# Shaping a nanobody against aq_1176

We start with a nanobody of 123 residues that settles into no reliable position on its target, the uncharacterized protein aq_1176 from Aquifex aeolicus. Every structure and every effect on binding here is computed, not measured.

The target: MATKAIPKEQWEKYFDNLSKNLPAVEVQLEVVDKEIGDQVEVEYSPLLGLSYDPKDDVFEIQFRETHDHLIYHPKEIYVEEEDGKITTIEVVDKEGTRYILRIKPAIPLPE

The starting binder: ELQLVESGGGLVQAGGSLTVSCAASGFPISGLYAGWSRQAPGKERELVAMIKIDGSIKYADTVEGRFTISRDNAKNTLYLQMNSLKPEDTAMYYCVALPWGLRGRSLPAKFYWGQGTQVTVSG

Here is the predicted structure of the unmutated complex.
């Protein structure tokens, strides 16, 4: 199991490539907020895609059933790997809020 | 924009009951991971109850069995029914919500807070 920080200059391409070959998976969203604490959103939901738009400085989580999550001004993005596959993606915004995507089943690394 | 407005706080005697409400506007409550946080004077905030989009509920151990969270999608309102109130339940009660984006209505995925409603339990 390894955690890697993705350099910001690579975010747009990294997540475009990841989403291009995305298999059928579901994700759970956990949010760790400085005022609320650790909140687990337990509902696994089909993931349609992940993207970073450098123009608007926003990380978008797209769910199959018309749901989007917009994380503005992400500061850091980490990827956790197990057996050469991605199990978790963590986005930290500039306010320090952590958005943890747990992916089931694990997905291949982007090419 | 999502706004959360609490109401129904007040003074109540120990052993009594009180229901607080949170009216949501600007986003359907059915698309919110929502609940209640409270803060007593001089203490850290404590998460009291959360209701997930699928309807499943979690309570803090300190209130389980005494408090009931519910929502009314038609009224776009979240409720917390508090029974068997104790002086240690005295706190400012905040409605909190994390929106799950709906097609055509995307909000930042962050916790939104109401301004709070004071509950004071005497005796």
């Amino acid at each position: 199991m390894a955690t890697k920080a993705i350099p910001k200059e690579q975010w747009e391409k990294y997540f475009d490539n990841l989403s291009k070959n995305l298999p059928a998976v579901e994700v759970q969203l956990e949010v760790v907020d400085k005022e609320i604490g650790d909140q687990v959103e337990v509902e696994y939901s089909p993931l349609l895609g992940l993207s970073y738009d450098p123009k608007d400085d926003v990380f978008e989580i797209q769910f199959r059933e018309t749901h989007d999550h917009l994380i503005y001004h992400p500061k850091e993005i980490y990827v956790e790997e197990e057996d050469g596959k991605i199990t978790t993606i963590e986005v930290v915004d500039k306010e320090g809020t952590r958005y943890i995507l747990r992916i089931k089943p694990a997905i291949p690394l982007p090419e | 924009e999502l706004q959360l407005v609490e109401s129904g706080g007040g003074l109540v005697q120990a052993g009594g009951s009180l229901t607080v409400s949170c009216a949501a506007s600007g986003f359907p409550i059915s698309g919110l991971y929502a609940g209640w946080s409270r803060q007593a004077p001089g203490k850290e905030r404590e998460l009291v109850a959360m209701i997930k989009i699928d309807g499943s509920i979690k309570y803090a151990d300190t209130v389980e069995g005494r408090f009931t969270i519910s929502r009314d999608n038609a009224k776009n309102t979240l409720y917390l029914q508090m029974n068997s109130l104790k002086p240690e339940d005295t706190a400012m009660y905040y409605c909190v919500a994390l929106p799950w984006g709906l097609r055509g209505r995307s909000l930042p995925a962050k916790f939104y807070w109401g301004q709070g409603t004071q509950v004071t339990v005497s005796g």

We number residues sequentially along each chain, without an antibody scheme. Each variant is built on the running best and compared with it.

## Met50Tyr + Arg103Asn

Our calculations indicate that Met50Tyr + Arg103Asn disfavors complex formation. CDR2 gains an aromatic ring and CDR3 loses a positive charge. Neither design docks convincingly, so contacts cannot tell us why, and we keep the start.

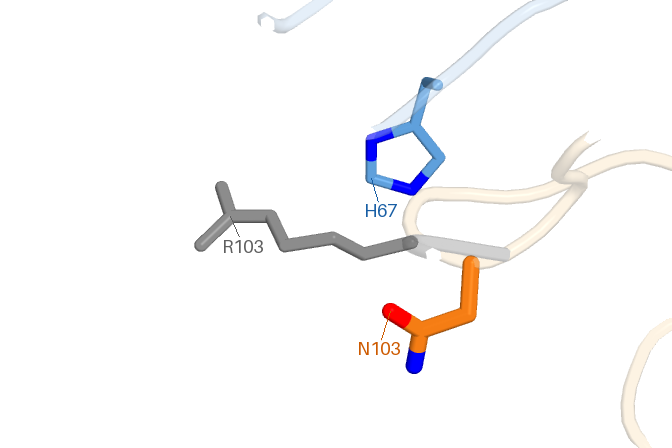
Arg103Asn near target His67, with the old binder overlaid on the new pose, the old side chain gray, the new one orange and the target blue. These views use one predicted model apiece and draw its polar contacts as dashes; only those that persist from model to model count as bonds in the text.

## Arg103Asp

As far as predicted binding goes, Arg103Asp is roughly neutral. Reversing this CDR3 charge leaves the placement unresolved, and the start remains the running best.

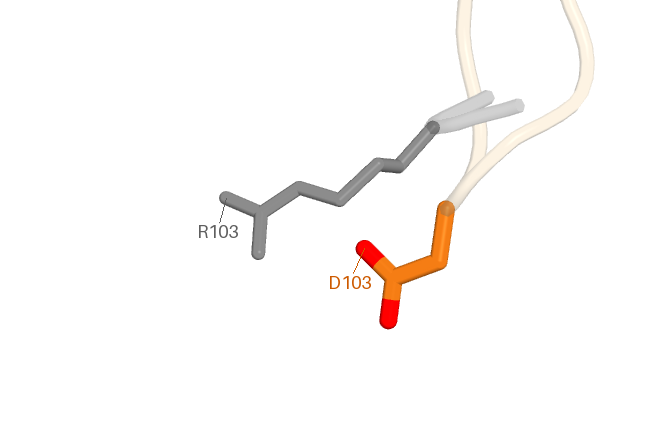
Arg103Asp, with the old binder overlaid on the new pose and no target residue near enough to draw.

## Tyr33Phe + Leu107Val + Pro108Asp

If we apply Tyr33Phe + Leu107Val + Pro108Asp, binding is expected to go up. A credible pose appears, with Phe33 in CDR1, now lacking its hydroxyl, resting against target Gln39 and Glu41. In CDR3, Val107 grazes target Tyr72, while Asp108 makes no lasting contact. We cannot divide the credit, and all three go forward.

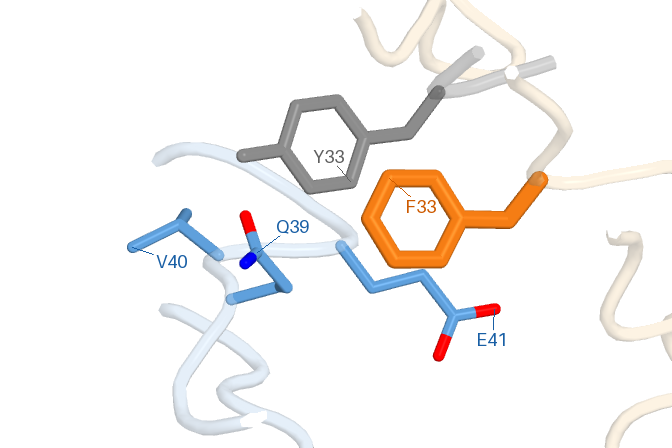
Tyr33Phe beside target Gln39, Val40 and Glu41.

## Ala109Leu

In silico, Ala109Leu should lower affinity. The backbone of Ala109 in CDR3 hydrogen-bonds to target Tyr99, and with leucine the pose becomes uncertain. Perhaps the loop, as it stands, cannot accommodate the bulk. We keep alanine.

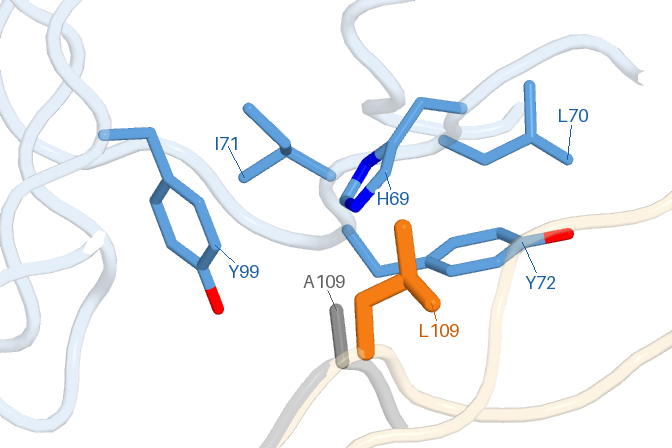
Ala109Leu beside target His69 through Tyr72, and Tyr99.

## Arg103Leu

Predicted affinity for the Arg103Leu variant goes down. In the running best, Arg103 forms a salt bridge with target Glu60. Leucine cannot pair with a charge, and the binder loses its defined placement, so arginine stays.

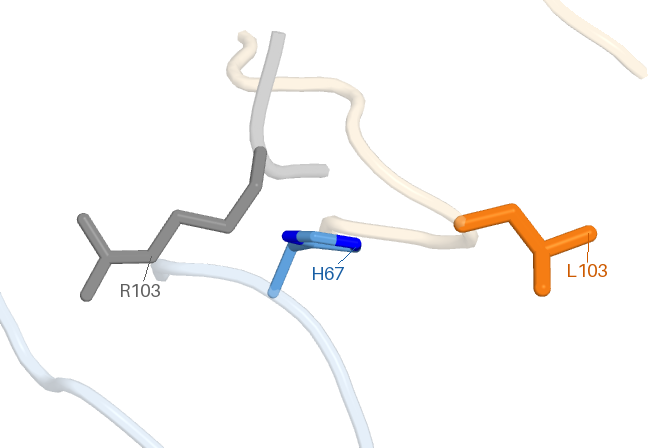
Arg103Leu near target His67, with the old binder overlaid on the new pose.

## Phe33Arg + Lys52Trp + Leu102Ser

Our calculations indicate that Phe33Arg + Lys52Trp + Leu102Ser disfavors the complex. Beforehand, Phe33 lies against target Gln39 and Glu41, and Leu102 against target His67. Lys52 in CDR2 touches target Val40 and Glu41, hydrogen-bonds to the Val40 backbone and pairs with Glu43. Afterward no dependable pose remains. We cannot blame any one substitution, and we drop all three.

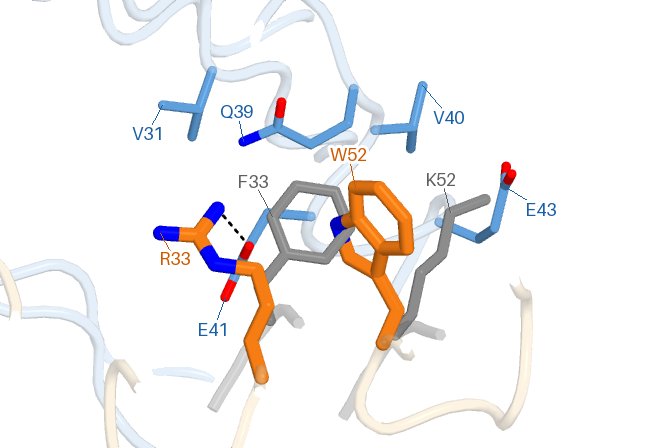
Phe33Arg and Lys52Trp among target Val31, Gln39, Val40, Glu41 and Glu43.

## Arg103Trp

For modelled binding, Arg103Trp is detrimental. A large neutral ring cannot replace the salt bridge to target Glu60, and the docking is again unclear. That charge pair may help hold this particular pose, and we keep arginine.

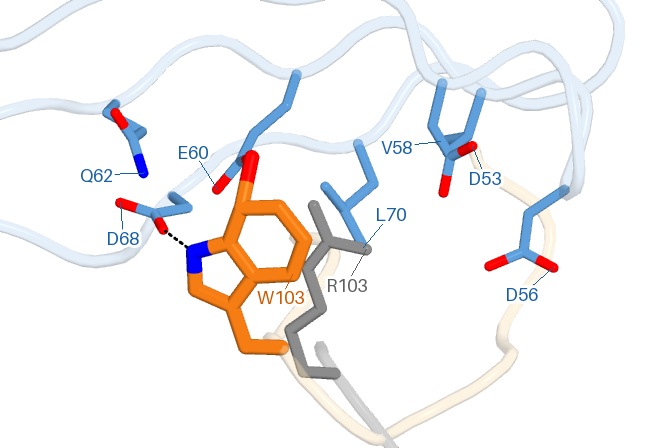
Arg103Trp among target residues including Asp53, Asp56, Glu60 and Asp68.

## Ile53Ser

If we apply Ile53Ser, predicted binding goes down. Ile53 in CDR2 only brushes target Thr66, yet serine leaves the whole pose in doubt. So faint a contact hardly explains the result. Isoleucine stays.

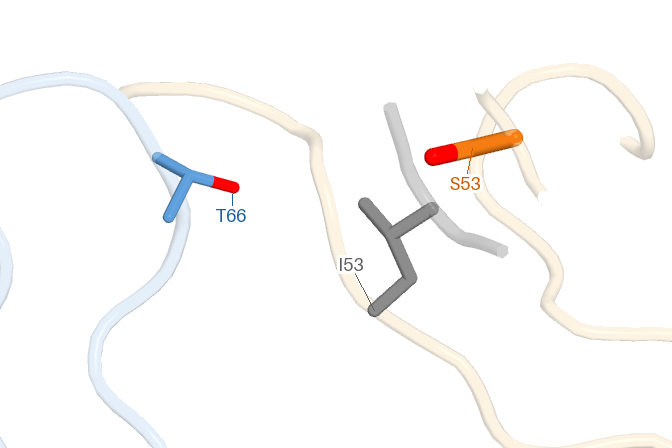
Ile53Ser beside target Thr66.

## Ala109Arg

In silico, Ala109Arg should leave affinity about where it is. Where alanine offers a backbone hydrogen bond to target Tyr99, arginine pairs with target Glu41, lies along His69, Leu70 and Ile71, and hydrogen-bonds to the Leu70 backbone.

Elsewhere, binder Arg103 gains salt bridges to target Asp53 and Asp56, and binder Ile53 meets target His67. But binder Arg45 loses its bridge to target Glu35, and binder Trp100 leaves target Thr66. Gains and losses plausibly cancel, and the running best stands.

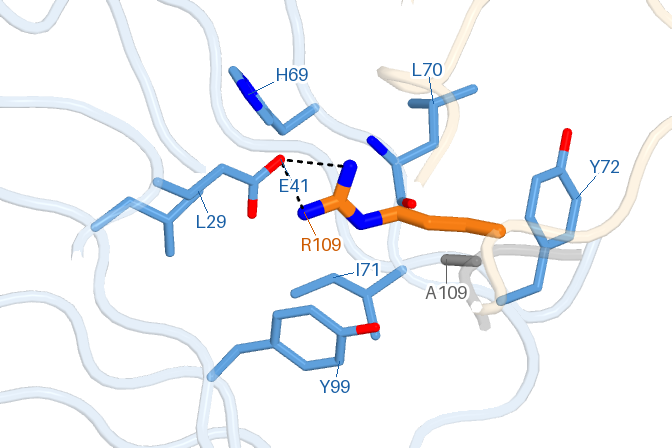
Ala109Arg among target residues including Glu41, His69, Leu70 and Ile71.

## Phe111His

Predicted affinity for the Phe111His variant goes down. Phe111 in CDR3 sits against target Val31, Asp33 and Ile36, whereas the variant finds no clear position. The smaller, more polar ring probably suits that partly greasy patch less well, and we keep phenylalanine.

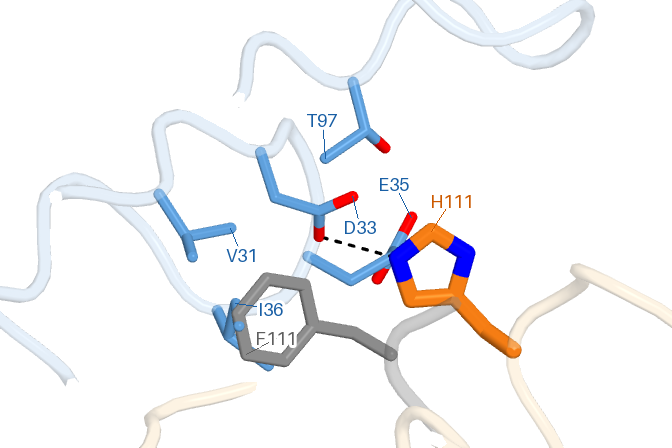
Phe111His beside target Val31, Asp33, Glu35, Ile36 and Thr97.

## Ser106Lys

Our calculations indicate that Ser106Lys slightly favors complex formation. Serine at this CDR3 position has no consistent partner. Lysine, longer and positively charged, forms a salt bridge with target Asp56 and leans on Tyr72, which may explain the small gain. This becomes the running best.

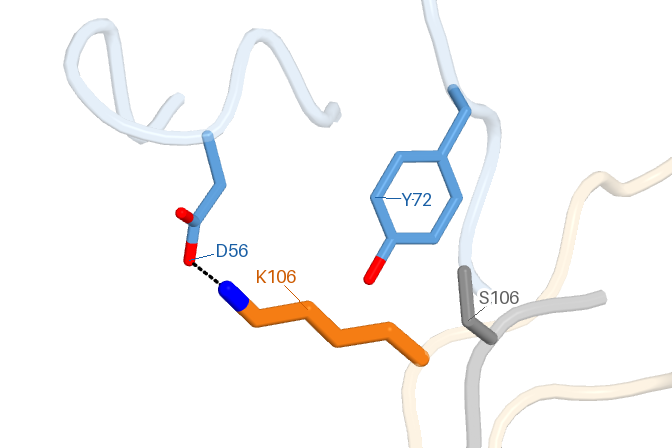
Ser106Lys beside target Asp56 and Tyr72.

## Ile53Asn

As far as computed binding goes, Ile53Asn is about neutral. A glancing contact with target His67 gives way to one with Glu41, and the pose shifts. Binder Glu44, Arg45 and Leu98 gain contacts with target Lys34, Glu35 and Glu41, respectively. Binder Phe33 and Leu47 lose packing against target Glu41 and Gln39, and binder Lys52 loses its hydrogen bond to target Val40. The trade looks even, and we keep isoleucine.

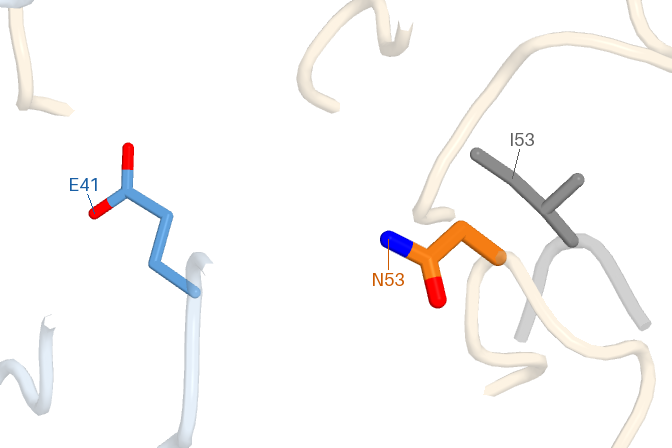
Ile53Asn near target Glu41, with the old binder overlaid on the new pose.

## Arg103Pro + Ala109Leu

If we apply Arg103Pro + Ala109Leu, predicted binding goes up sharply. By now Arg103 has no stable partner, and proline merely skims target Glu65 and His67. Leu109 keeps the backbone hydrogen bond to target Tyr99, nestles against His69 and Tyr99, and pairs backbone to backbone with Leu70.

The pose shifts too. Binder Phe33 leaves target Gln39 and gains Val40 and Val42, binder Lys52 loses contacts, and binder Asp54 approaches the like-charged target Glu43.

Remember that Ala109Leu alone fares worse in an earlier design. Proline may stiffen CDR3 into a shape that lets leucine fit, but position 106 also differs between those backgrounds, so nothing isolates its role. Both substitutions go forward.

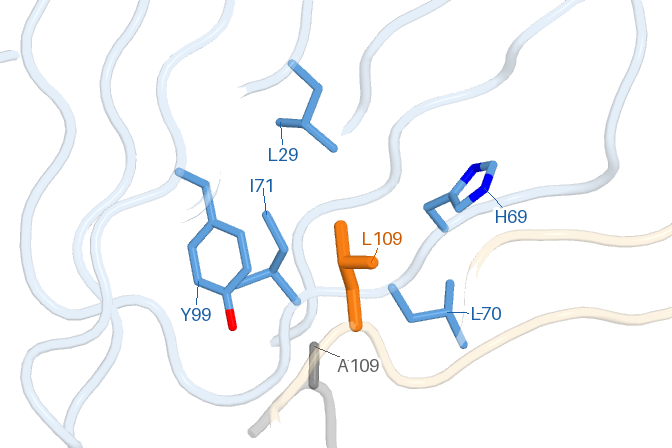
Ala109Leu among target Leu29, His69, Leu70, Ile71 and Tyr99.

## Asp108Gly

In silico, Asp108Gly should lower affinity. Asp108 now rests on target Tyr72, while glycine scarcely reaches Leu70 and Tyr72. Lost packing and a floppier backbone may outweigh the relief of binder Asp54 parting from target Glu43. Aspartate stays.

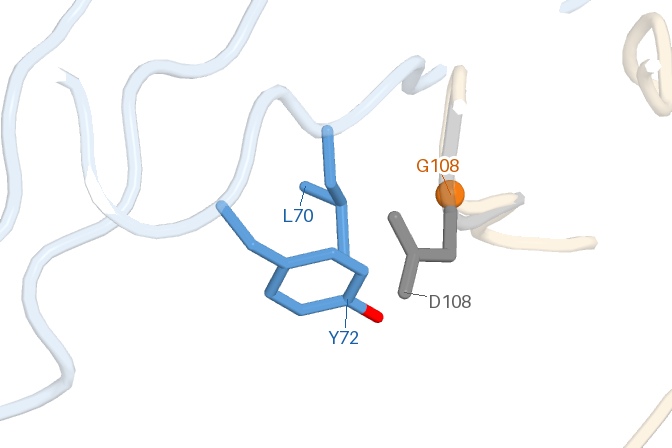
Asp108Gly beside target Leu70 and Tyr72.

## Val107Leu

Predicted affinity for the Val107Leu variant goes down steeply. Both residues make backbone hydrogen bonds with target Asp68 and Leu70 and touch His69, and leucine adds His67. Binder Lys106 loses its packing against target Asp68 and Leu70, but other contacts appear, so contacts alone do not explain so large a drop. Valine's beta-branched side chain may better support a strand-like backbone, and we keep it.

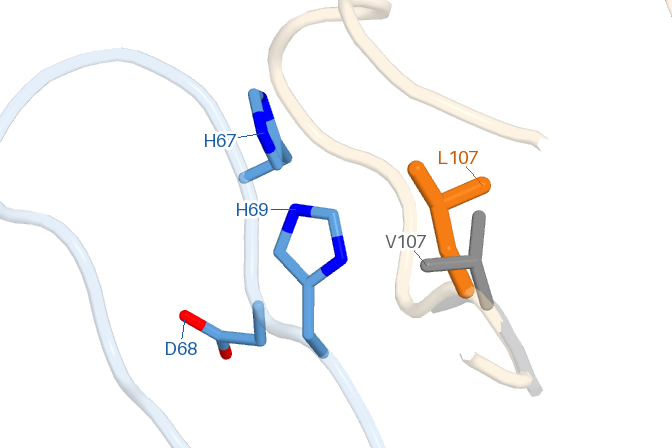
Val107Leu beside target His67, Asp68 and His69.

## Lys106Ser

Our calculations indicate that Lys106Ser slightly favors the complex. In the present pose, lysine lies against target Asp68 and Leu70, without its earlier bridge to Asp56. Serine keeps the Asp68 contact, and binder Leu102 gains a backbone hydrogen bond with target His67. Lysine's advantage apparently depends on the pose, and we carry serine forward.

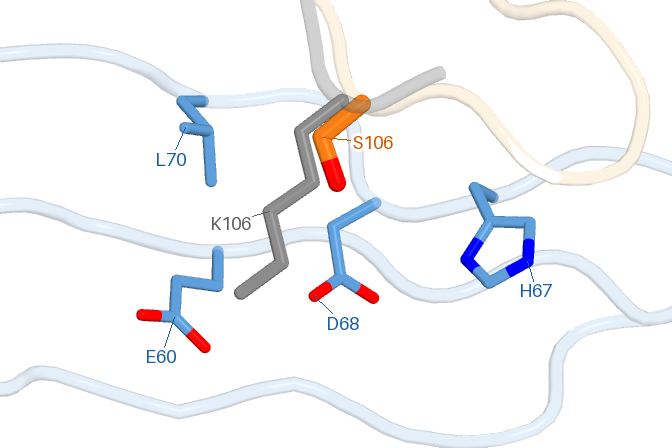
Lys106Ser beside target Glu60, His67, Asp68 and Leu70.

## Phe111Lys

For predicted binding, Phe111Lys is detrimental. Lysine makes salt bridges with target Asp33, Glu35 and Glu95 and still touches Ile36, but gives up Val31 and Val40. Binder Phe33 also slides from target Val40 and Val42 to Ile36 and Gln39. As with histidine, polarity seems a poor exchange for hydrophobic packing, so phenylalanine stays.

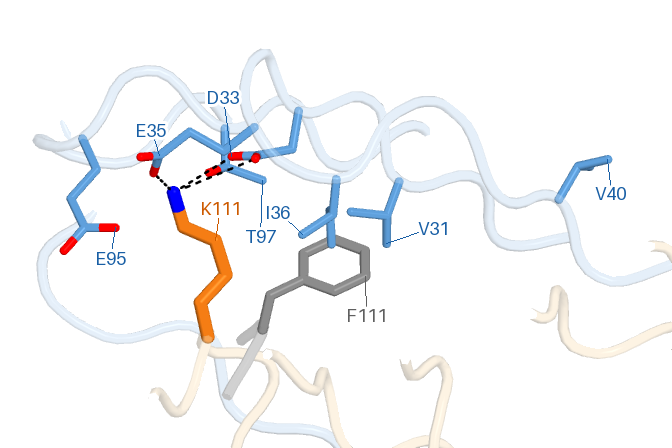
Phe111Lys among target residues including Val31, Asp33, Glu35, Val40 and Glu95.

## What this target wants

The best design overall is Tyr33Phe + Arg103Pro + Leu107Val + Pro108Asp + Ala109Leu. It is predicted to bind far better than the start, with moderate confidence in its interface.

Its sequence: ELQLVESGGGLVQAGGSLTVSCAASGFPISGLFAGWSRQAPGKERELVAMIKIDGSIKYADTVEGRFTISRDNAKNTLYLQMNSLKPEDTAMYYCVALPWGLPGRSVDLKFYWGQGTQVTVSG

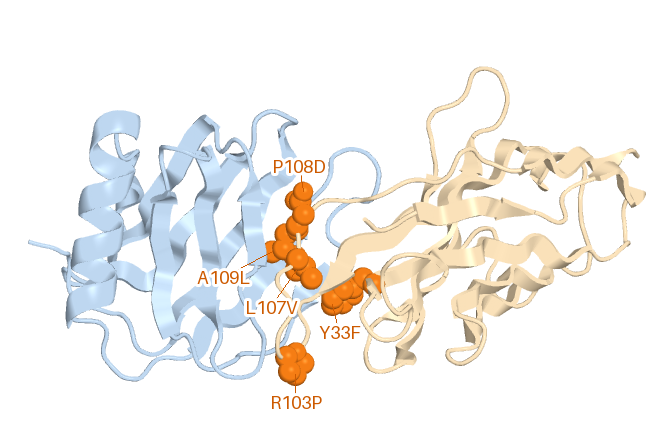
The final complex, with the target pale blue, the binder pale orange and the side chains that differ from the start as orange spheres.

The predictions favor a CDR3 that pairs its backbone with target His67, Asp68 and Leu70, through binder Leu102, Val107 and Leu109. They strongly prefer valine to leucine at 107, and prefer aspartate to glycine at 108, against target Tyr72. Leucine at 109 covers target His69, Ile71 and Tyr99, though it is favored only alongside Pro103. A small serine suffices at 106.

They also favor hydrophobic cover for the target's strands. Binder Trp100 sits on target Leu29, Val42, Phe63 and His69, binder Phe33 on target Val40 and Val42, and binder Phe111 on target Val31, Ile36 and Val40. From the framework, Leu47 and Trp113 flank target Ile36, and binder Arg45 pairs with target Glu35.

Finally, they argue against polar residues at 111, serine at 53, and adding salt bridges at the expense of packing. This site is rich in acidic residues, yet the predictions favor a binder that relies mainly on backbone pairing and well-fitted hydrophobic side chains.